The target is a helix-turn-helix domain-containing protein from an Actinomycetes bacterium.

Target sequence: MRVRIRKGQDLSAALAAGRRQLGLTQAELAERAGVTRDYIGDLESGELGMRVTRLLRVLGELGAEISLTLPDAPDTPRAPDGAEAPDA

Starting binder, a 90-residue minibinder: SNEEEEFMSGIVLTVKLKDENGKIHEFLIDLSSLEEVEPGVLVFKAMAVLTDPKTGEETYEPATAVVKGKILTFYYESGKVVEFDASKVQ

Folding the sequences together gives this model.
């Protein structure tokens, strides 16, 4: 599943929206992605860390088109369209 | 292959970047592989998306990516190097 990150969008909101659209808990997404649940929780809460923040800054300065891709889900979305990240 | 499947199972950013000639390059970036190897130098795993101009078929070539300052460089497994310099972009 792919979630588009629009100009000025927060990666945190896109990750949470994409995860909810797949019908996954944070723990389920973490297991599929091979990361810790705390890592998912930190990303979704806006605690991106210096490394992720720096990468996203450089990509934005390059004018990159960015989308977030999550592991394939079970078969059922739980919610309607996820919320977009607020503009910065 | 198994390595491609494992890469795709992670949290992946798909990034499209335009070079100086207007050519669009597409990369898949493994966000969880991001490490700071020296102060101010980030390294991460990526896959370059290669499109067959005849069929439109997409294939993937592993690459190591480096962010240093405002420069993002992809080092392809084949030895190809593609560089994007944010200081040259408005």
């Amino acid at each position: 599943m792919r979630v588009r990150i629009r100009k000025g969008q927060d990666l945190s909101a896109a990750l949470a929206a994409g995860r909810r659209q797949l019908g996954l808990t944070q723990a389920e997404l973490a297991e599929r992605a091979g990361v810790t649940r705390d890592y998912i929780g930190d990303l979704e809460s806006g605690e991106l860390g210096m490394r992720v923040t720096r990468l996203l800054r450089v990509l934005g300065e390059l004018g990159a088109e960015i989308s977030l891709t999550l592991p394939d889900a079970p078969d059922t979305p739980r919610a309607p369209d996820g919320a977009e990240a607020p503009d910065a | 292959s198994n390595e491609e499947e494992e890469f795709m199972s992670g949290i992946v950013l798909t990034v499209k970047l335009k070079d100086e000639n207007g050519k669009i390059h597409e990369f898949l970036i493994d966000l969880s592989s991001l490490e700071e190897v020296e102060p101010g130098v980030l390294v991460f795993k990526a896959m370059a998306v290669l499109t067959d101009p005849k069929t439109g078929e997409e294939t993937y070539e592993p690459a190591t990516a480096v962010v240093k300052g405002k420069i993002l460089t992809f080092y392809y497994e084949s030895g190809k190097v593609v560089e994007f310099d944010a200081s040259k972009v408005q």

Every structure and every binding outcome given here is the output of a predictive model; none of it has been measured in a laboratory.

The baseline is the starting binder. A variant carries G10L, in a loop, and V15W, on the first strand. Gly10 only grazes target Ala33, Thr69 and Pro71, while Val15 packs against target Leu59 and Ile66. Are G10L and V15W together harmful or helpful?

Prediction: Harmful, apparently; the variant is expected to bind worse, and the baseline stays. Leu10 still only grazes the target, now reaching Arg32 as well, and Trp15 keeps both of Val15's partners. Perhaps the much larger indole crowds a space that valine already fills, though the two changes are not separated.

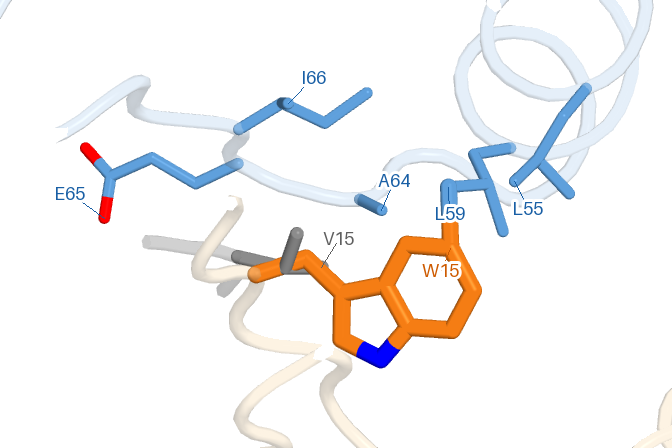
Close-up of V15W, with the old side chain in gray, the new one in orange and target residues Leu55, Leu59, Ala64, Glu65 and Ile66 in blue. In every panel, a dashed line is a polar contact in that particular model; the text goes by what most predictions agree on, which may be fewer bonds.

The next variant, on the same baseline, combines L31I, in a loop, with V41K, on the fourth strand. Leu31 packs against target Val52; Val41 has no lasting contact with the target. Could this pair boost the avidity of the binder for the target?

Prediction: No, binding likely stays level, and the baseline is kept. Ile31 lightly touches target Tyr39, Leu43 and Leu55 instead of packing on Val52, and Lys41 comes near target Arg54. Leucine and isoleucine are equally greasy and the same size, which may be why so little changes.

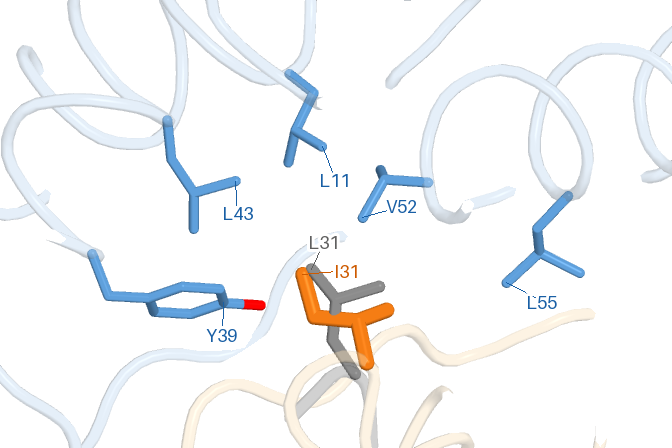
Close-up of L31I beside target residues Leu11, Tyr39, Leu43, Val52 and Leu55.

Now V15W is paired with K70H. Val15 packs on target Leu59 and Ile66, as before, and Lys70, in a loop, forms a salt bridge with target Glu61. Give a verdict on V15W with K70H: tighter, looser, or same binding?

Prediction: Looser, so the baseline stands. Trp15 now packs on target Leu59 and Ala64 and gives up Ile66, while His70 keeps only a hydrogen bond to Glu61. Histidine is mostly uncharged at neutral pH, so a weaker attraction to Glu61 is a plausible part of the predicted loss; the share due to Trp15 cannot be told apart.

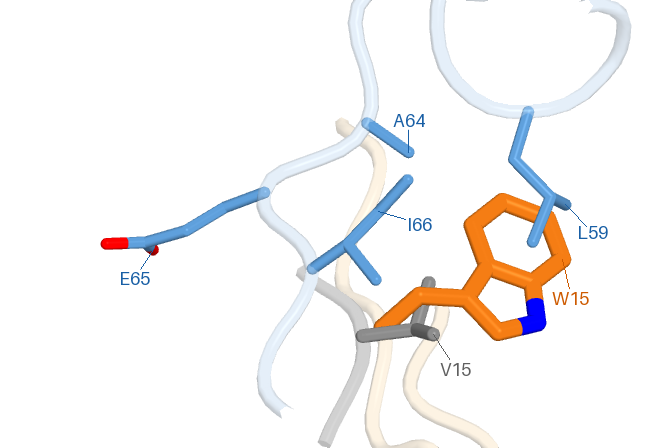
Close-up of V15W beside target residues Leu59, Ala64, Glu65 and Ile66.

A variant with four changes follows: I11F, V12S, V15G and L34E. In the baseline, Ile11 packs on target Ala33, Val12 pairs backbone to backbone with target Thr69, Val15 packs on target Leu59 and Ile66, and Leu34, in a loop, packs on target Arg51, Val52 and Leu55. Is this set a gain-of-affinity substitution?

Prediction: No, it reduces affinity, and the baseline is unchanged. Some contacts look richer: Phe11 spreads over target Ala33, Tyr39, Ile40, Leu43, Leu68 and Leu70, and Glu34 forms a salt bridge with Arg51. Ser12 keeps its backbone pairing. Gly15, however, merely brushes Glu65 and Ile66, and the lost greasy surface there may outweigh the gains.

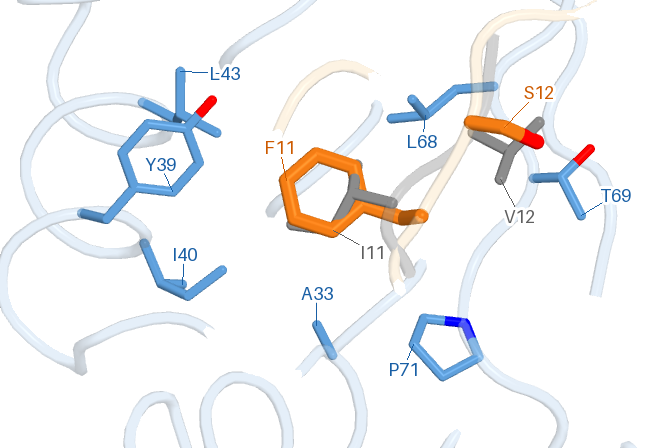
Close-up of I11F and V12S beside target residues Ala33, Tyr39, Ile40, Leu43, Leu68, Thr69 and Pro71.

Next come S9K, on the first helix, and V43A, on the fourth strand. Ser9 lightly touches target Arg32, Ala33 and Pro71; Val43 has no lasting contact with the target. Explain how S9K and V43A change binding to the target.

Prediction: They boost binding, and this variant becomes the new baseline. The contacts do not show why. Lys9 still only skims target Arg32 and Ala33, Ala43 touches nothing on the target, and two contacts elsewhere disappear: Ile11 with Ala33, and the binder's Glu36 with Arg51.

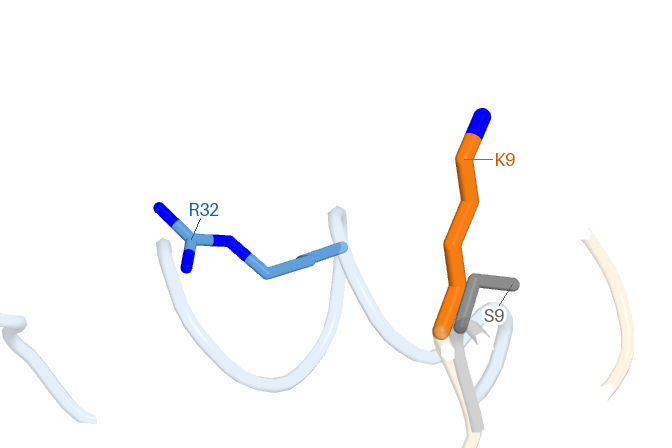
Close-up of S9K beside target residue Arg32.

On this new baseline, a variant carries I11V and G69I, both in loops. Ile11 now packs on target Tyr39 and Ile40, and Gly69 grazes target Arg54 and Val58. Are I11V and G69I harmful or helpful?

Prediction: Harmful, apparently, and the baseline stays. Val11 makes only light contact with target Ala33, Ile40, Leu68 and Thr69, and Ile69 touches no more than Gly69 did. Valine is one carbon shorter than isoleucine, which may leave the space between Tyr39 and Ile40 poorly filled. The binder's Leu34 also loses its packing on Val52 and Leu55.

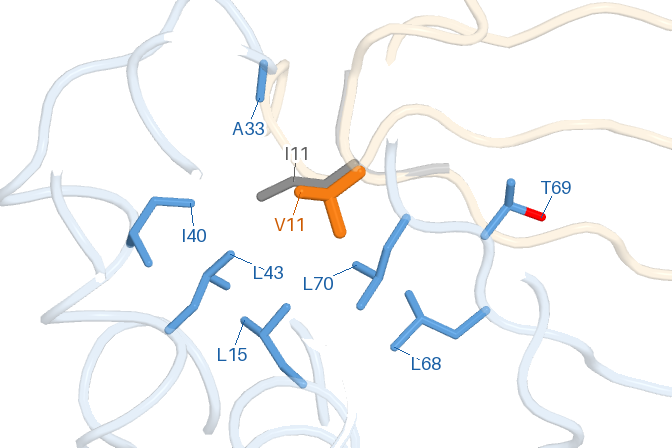
Close-up of I11V beside target residues Leu15, Ala33, Ile40, Leu43, Leu68, Thr69 and Leu70.

Position 11 changes again, this time as I11M, together with F84V on the seventh strand. Ile11 packs on target Tyr39 and Ile40; Phe84 packs on target Leu62. Could I11M and F84V boost the avidity of the binder for the target?

Prediction: No, they likely reduce binding, and the baseline holds. Met11 packs on more of the target than Ile11 did, adding Leu15 and Leu43, and Val84 still rests on Leu62, so the contacts alone do not account for the result. One possibility is that valine covers Leu62 less fully than the larger phenylalanine.

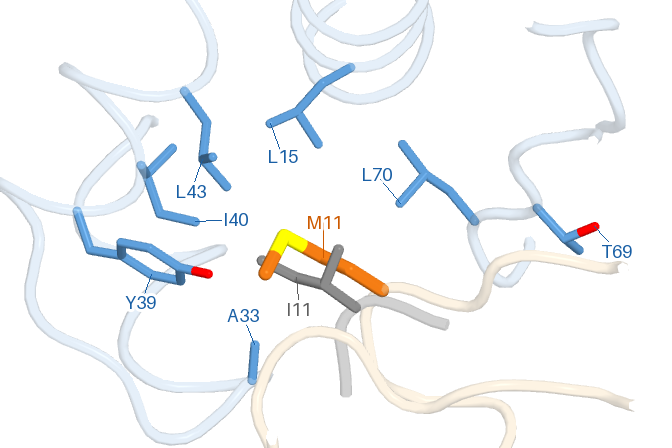
Close-up of I11M beside target residues Leu15, Ala33, Tyr39, Ile40, Leu43, Thr69 and Leu70.

The next variant has L17E, on the first strand, and D85A, on the seventh. Leu17 packs on target Leu62 and Ala64, and Asp85 grazes Leu62. Give a verdict on L17E with D85A: tighter, looser, or same binding?

Prediction: Looser; the baseline stays. Glu17 remains against Leu62 and Ala64, and its side chain gains a hydrogen bond to the backbone of Ala64. Ala85 still grazes Leu62, but the binder's Val89 no longer packs there. The likely cost is a charged group placed against greasy neighbors.

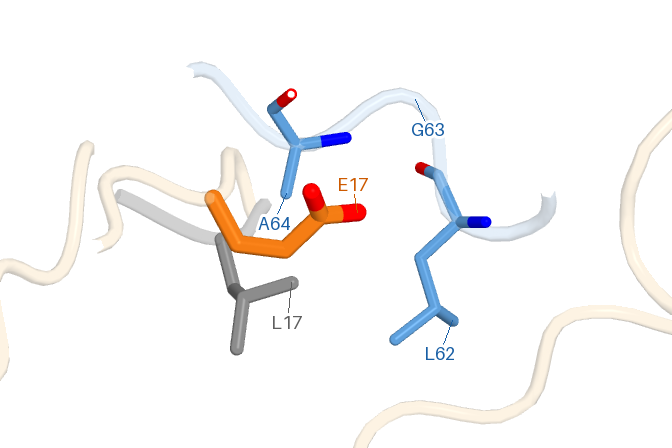
Close-up of L17E beside target residues Leu62, Gly63 and Ala64.

Four changes come together next: E4Y on the first helix, K45R on the fourth strand, and E58K and E61I on the fifth. None of the four original residues has a lasting contact with the target. Is this set a gain-of-affinity substitution?

Prediction: Yes, affinity improves, and the variant becomes the new baseline. The new residues do not hold the target either. What shifts is nearby: the binder's Met8 now packs on target Thr69 and Pro71, and Lys9 gains a backbone hydrogen bond to Arg32, while Leu31 loses Val52. The benefit may therefore be indirect, and no single change can claim it.

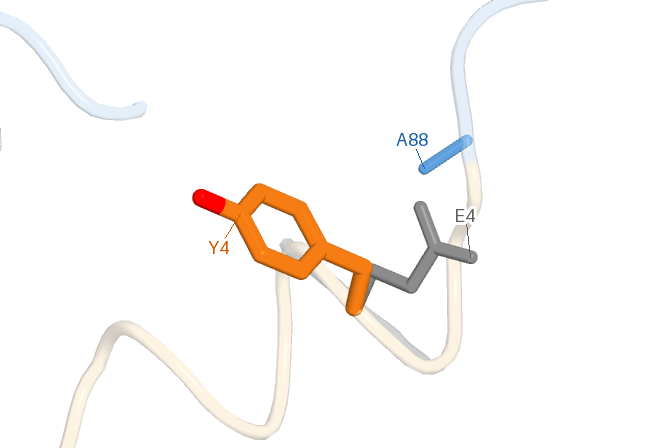
Close-up of E4Y beside target residue Ala88, with the old binder laid onto the new pose.

From here, a variant makes K9R on the first helix and E57Y on the fifth strand. Lys9 packs on target Arg32 and makes its backbone hydrogen bond there; Glu57 has no lasting contact with the target. Explain how K9R and E57Y change binding to the target.

Prediction: They leave binding about as it is, and the baseline is kept. Arg9 preserves both the packing and the backbone hydrogen bond, and Tyr57 stays clear of the target. Lysine and arginine are both long and positively charged, so a near-even exchange is unsurprising.

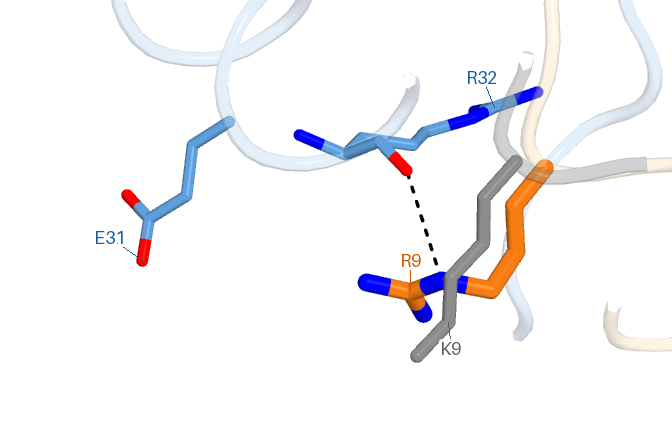
Close-up of K9R beside target residues Glu31 and Arg32.

Now the first helix takes two changes, Y4A and K9S. Tyr4 has no lasting contact with the target, while Lys9 packs on target Arg32 and hydrogen-bonds to it through its backbone. Are Y4A and K9S harmful or helpful?

Prediction: Harmful, apparently, and the baseline remains. Ser9 only skims target Arg32, Ala33 and Pro71, and the backbone hydrogen bond is gone. The binder's Met8 also lets go of Thr69 and Pro71. Serine is probably too short to cover Arg32 as lysine does, though Ala4 may share the blame.

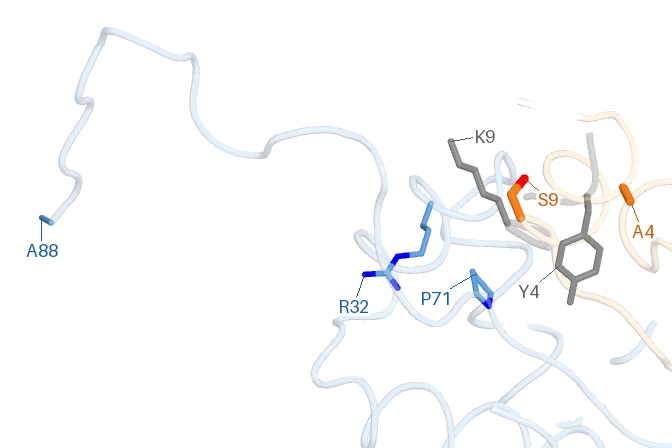
Close-up of K9S and Y4A beside target residues Arg32, Pro71 and Ala88.

The next variant joins K9P to L17Y. Lys9 packs on target Arg32 and holds it with a backbone hydrogen bond; Leu17 packs on target Leu62 and Ala64. Could K9P and L17Y boost the avidity of the binder for the target?

Prediction: No, they likely reduce binding, and by a large margin, so the baseline stands. Pro9 barely meets Ala33 and loses Arg32 altogether, and Met8 comes away from Thr69 and Pro71. Tyr17 keeps both of leucine's partners. Proline fits poorly within helices, so a disturbed first helix is a reasonable suspect, but Tyr17 is not cleared.

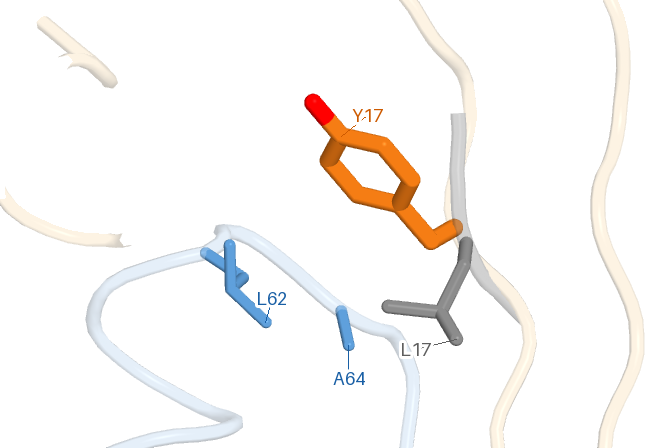
Close-up of L17Y beside target residues Leu62 and Ala64.

E3A, on the first helix, is now combined with F44L, on the fourth strand. Glu3 has no lasting contact with the target; Phe44 packs on target Leu55. Give a verdict on E3A with F44L: tighter, looser, or same binding?

Prediction: Tighter, and the variant becomes the new baseline. Leu44 only grazes Leu55, and the binder's Leu34 loses that residue too, while Leu31 gains packing on target Leu11. The contacts give no clear account of the gain; the smaller leucine may simply ease crowding, and Ala3 may contribute.

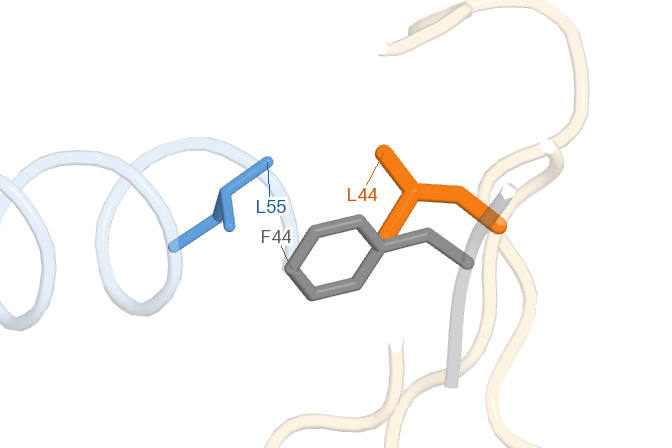
Close-up of F44L beside target residue Leu55.

On the new baseline, a variant carries Y4F, K9S, L44F and K58E. Tyr4 and Lys58 have no lasting contact with the target, Lys9 packs on and hydrogen-bonds to target Arg32, and Leu44 grazes target Leu55. Is this set a gain-of-affinity substitution?

Prediction: No, it reduces affinity, and the baseline stays. Phe44 regains its packing on Leu55, but Ser9 only skims Arg32, Ala33 and Pro71, and Met8 loses Pro71. The short serine again seems a weak partner for Arg32, although four changes at once leave the cause open.

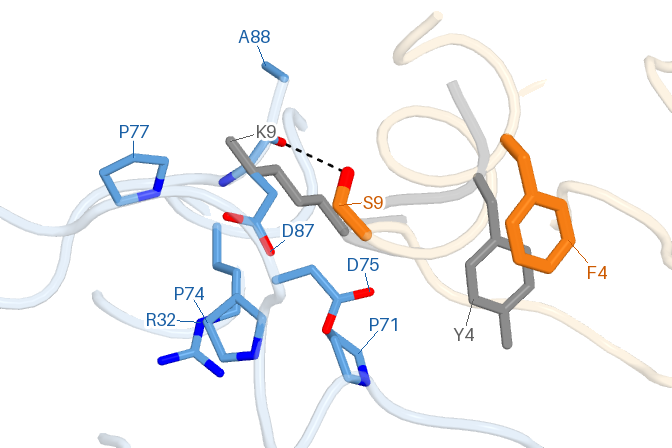
Close-up of K9S and Y4F beside target residues Arg32, Pro71, Pro74, Asp75, Pro77, Asp87 and Ala88.

The first strand changes next, with L13Y and K16N. Leu13 packs on target Ile66 and Leu68. Lys16 pairs backbone to backbone with target Glu65 and packs on it, though it also sits near the like-charged target Arg2. Explain how L13Y and K16N change binding to the target.

Prediction: They erode binding severely, and the baseline is kept. Tyr13 holds Ile66 and Leu68 and adds Ile5 and Leu11, while Asn16 keeps only the backbone pairing. Tyrosine's polar hydroxyl may sit badly among such greasy residues. The binder's Lys9 also loses its hold on Arg32.

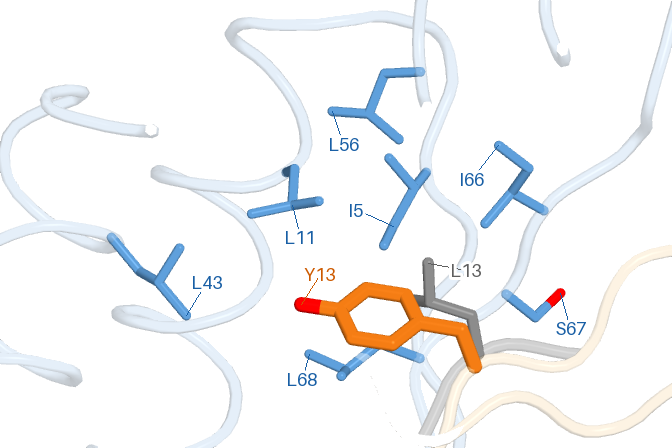
Close-up of L13Y beside target residues Ile5, Leu11, Leu43, Leu56, Ile66, Ser67 and Leu68.

A variant now has G10E, in the loop after the first helix, and I29L, on the second strand. Gly10 grazes target Ala33, and Ile29 grazes target Leu55 and Leu59. Are G10E and I29L harmful or helpful?

Prediction: Harmful, apparently, and the baseline stays. Glu10 grazes Ala33, Thr69 and Pro71, and Leu29 grazes only Leu59. Meanwhile Met8 loses Pro71 and Lys9 loses Arg32. A bulky side chain in place of glycine may push the neighboring helix out of position.

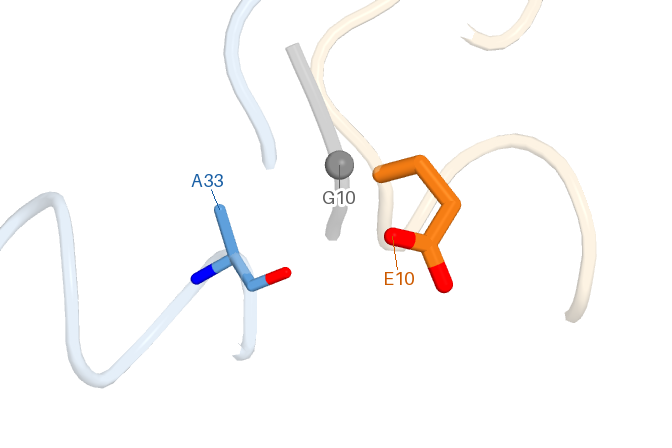
Close-up of G10E beside target residue Ala33.

Next, K9E on the first helix is joined by A86L in a loop. Lys9 packs on target Arg32 and makes a backbone hydrogen bond to it; Ala86 packs on target Glu61 and Leu62. Could K9E and A86L boost the avidity of the binder for the target?

Prediction: No, they likely reduce binding, and the baseline holds. Glu9 still packs on Arg32, but the backbone hydrogen bond is lost and no salt bridge appears in spite of the opposite charges. Leu86 keeps alanine's partners. The missing hydrogen bond is the clearest candidate for the loss.

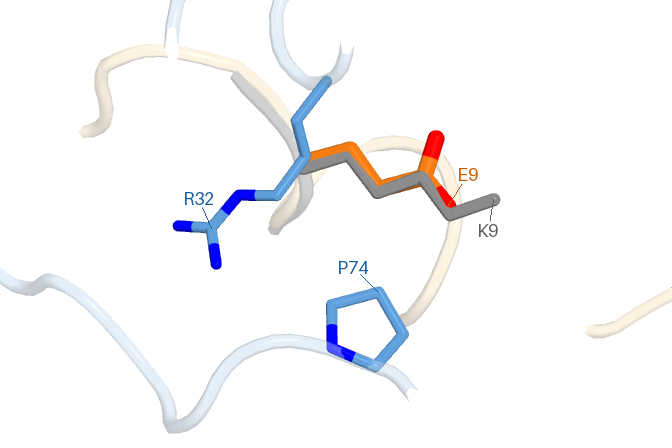
Close-up of K9E beside target residues Arg32 and Pro74.

The next variant carries M8Q, V12F, L13Y and K16R. Met8 packs on target Pro71, Val12 grazes target Ser67, Leu68 and Thr69, Leu13 packs on target Ile66 and Leu68, and Lys16 packs on and pairs with target Glu65. Give a verdict on this set: tighter, looser, or same binding?

Prediction: Looser, by a wide margin, so the baseline stands. Gln8 loses the target, Phe12 packs on and pairs with Thr69, Tyr13 again adds Ile5 and Leu11, and Arg16 keeps only its backbone pairing. Lys9 also loses Arg32. A polar hydroxyl at position 13 is again a plausible fault, but not an isolated one.

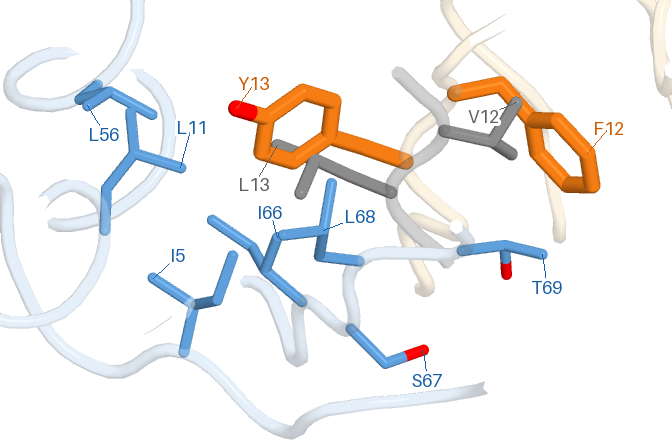
Close-up of L13Y and V12F beside target residues Ile5, Leu11, Leu56, Ile66, Ser67, Leu68 and Thr69.

The last baseline is thus the best design overall, predicted to bind far better than the starting binder. It carries E3A, E4Y, S9K, V43A, F44L, K45R, E58K and E61I.

Final binder: SNAYEEFMKGIVLTVKLKDENGKIHEFLIDLSSLEEVEPGVLALRAMAVLTDPKTGEKTYIPATAVVKGKILTFYYESGKVVEFDASKVQ

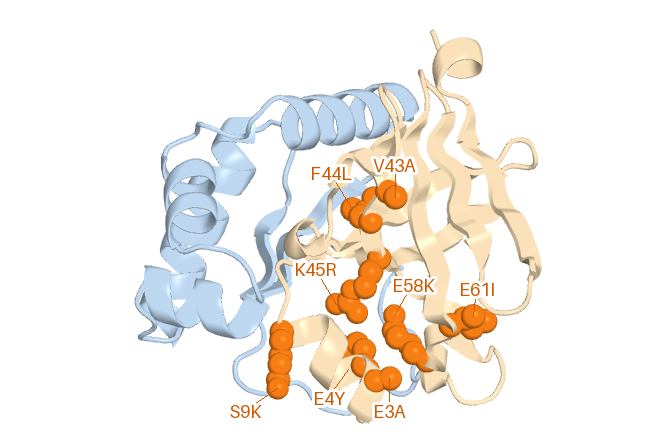
The whole final complex, with the target in pale blue, the binder in pale orange and the side chains that differ from the start as orange spheres.

What does this target want from a binder? The predictions favor a greasy first strand whose backbone pairs with target Glu65 and Ser67. Leu13 suits Ile66 and Leu68, Val15 suits Leu59, and Leu17 suits Leu62 and Ala64; every replacement tried at these positions comes out worse, always alongside other changes. Ile11 fills the space by Tyr39 and Ile40, and valine, methionine and phenylalanine all appear in weaker variants. Extra contacts are no guarantee, as Tyr13 and Met11 show.

At position 9, a long, positive side chain is favored beside Arg32: lysine and arginine come out level, while serine, glutamate and proline all appear in losing sets. Gly10 is best left bare, and Met8 seems useful against Pro71. Around the charged residues, Lys70 answers Glu61 and Glu36 answers Arg51, while Leu34 packs on Arg51 and Val52. At position 44, leucine appears in the better design and phenylalanine in the weaker ones, though never tested alone.

What to avoid, then, is charge or a hydroxyl on the greasy strand, oversized or missing side chains at position 15, and proline in the first helix. Changes away from the interface also accompany predicted gains, for reasons the contacts do not reveal.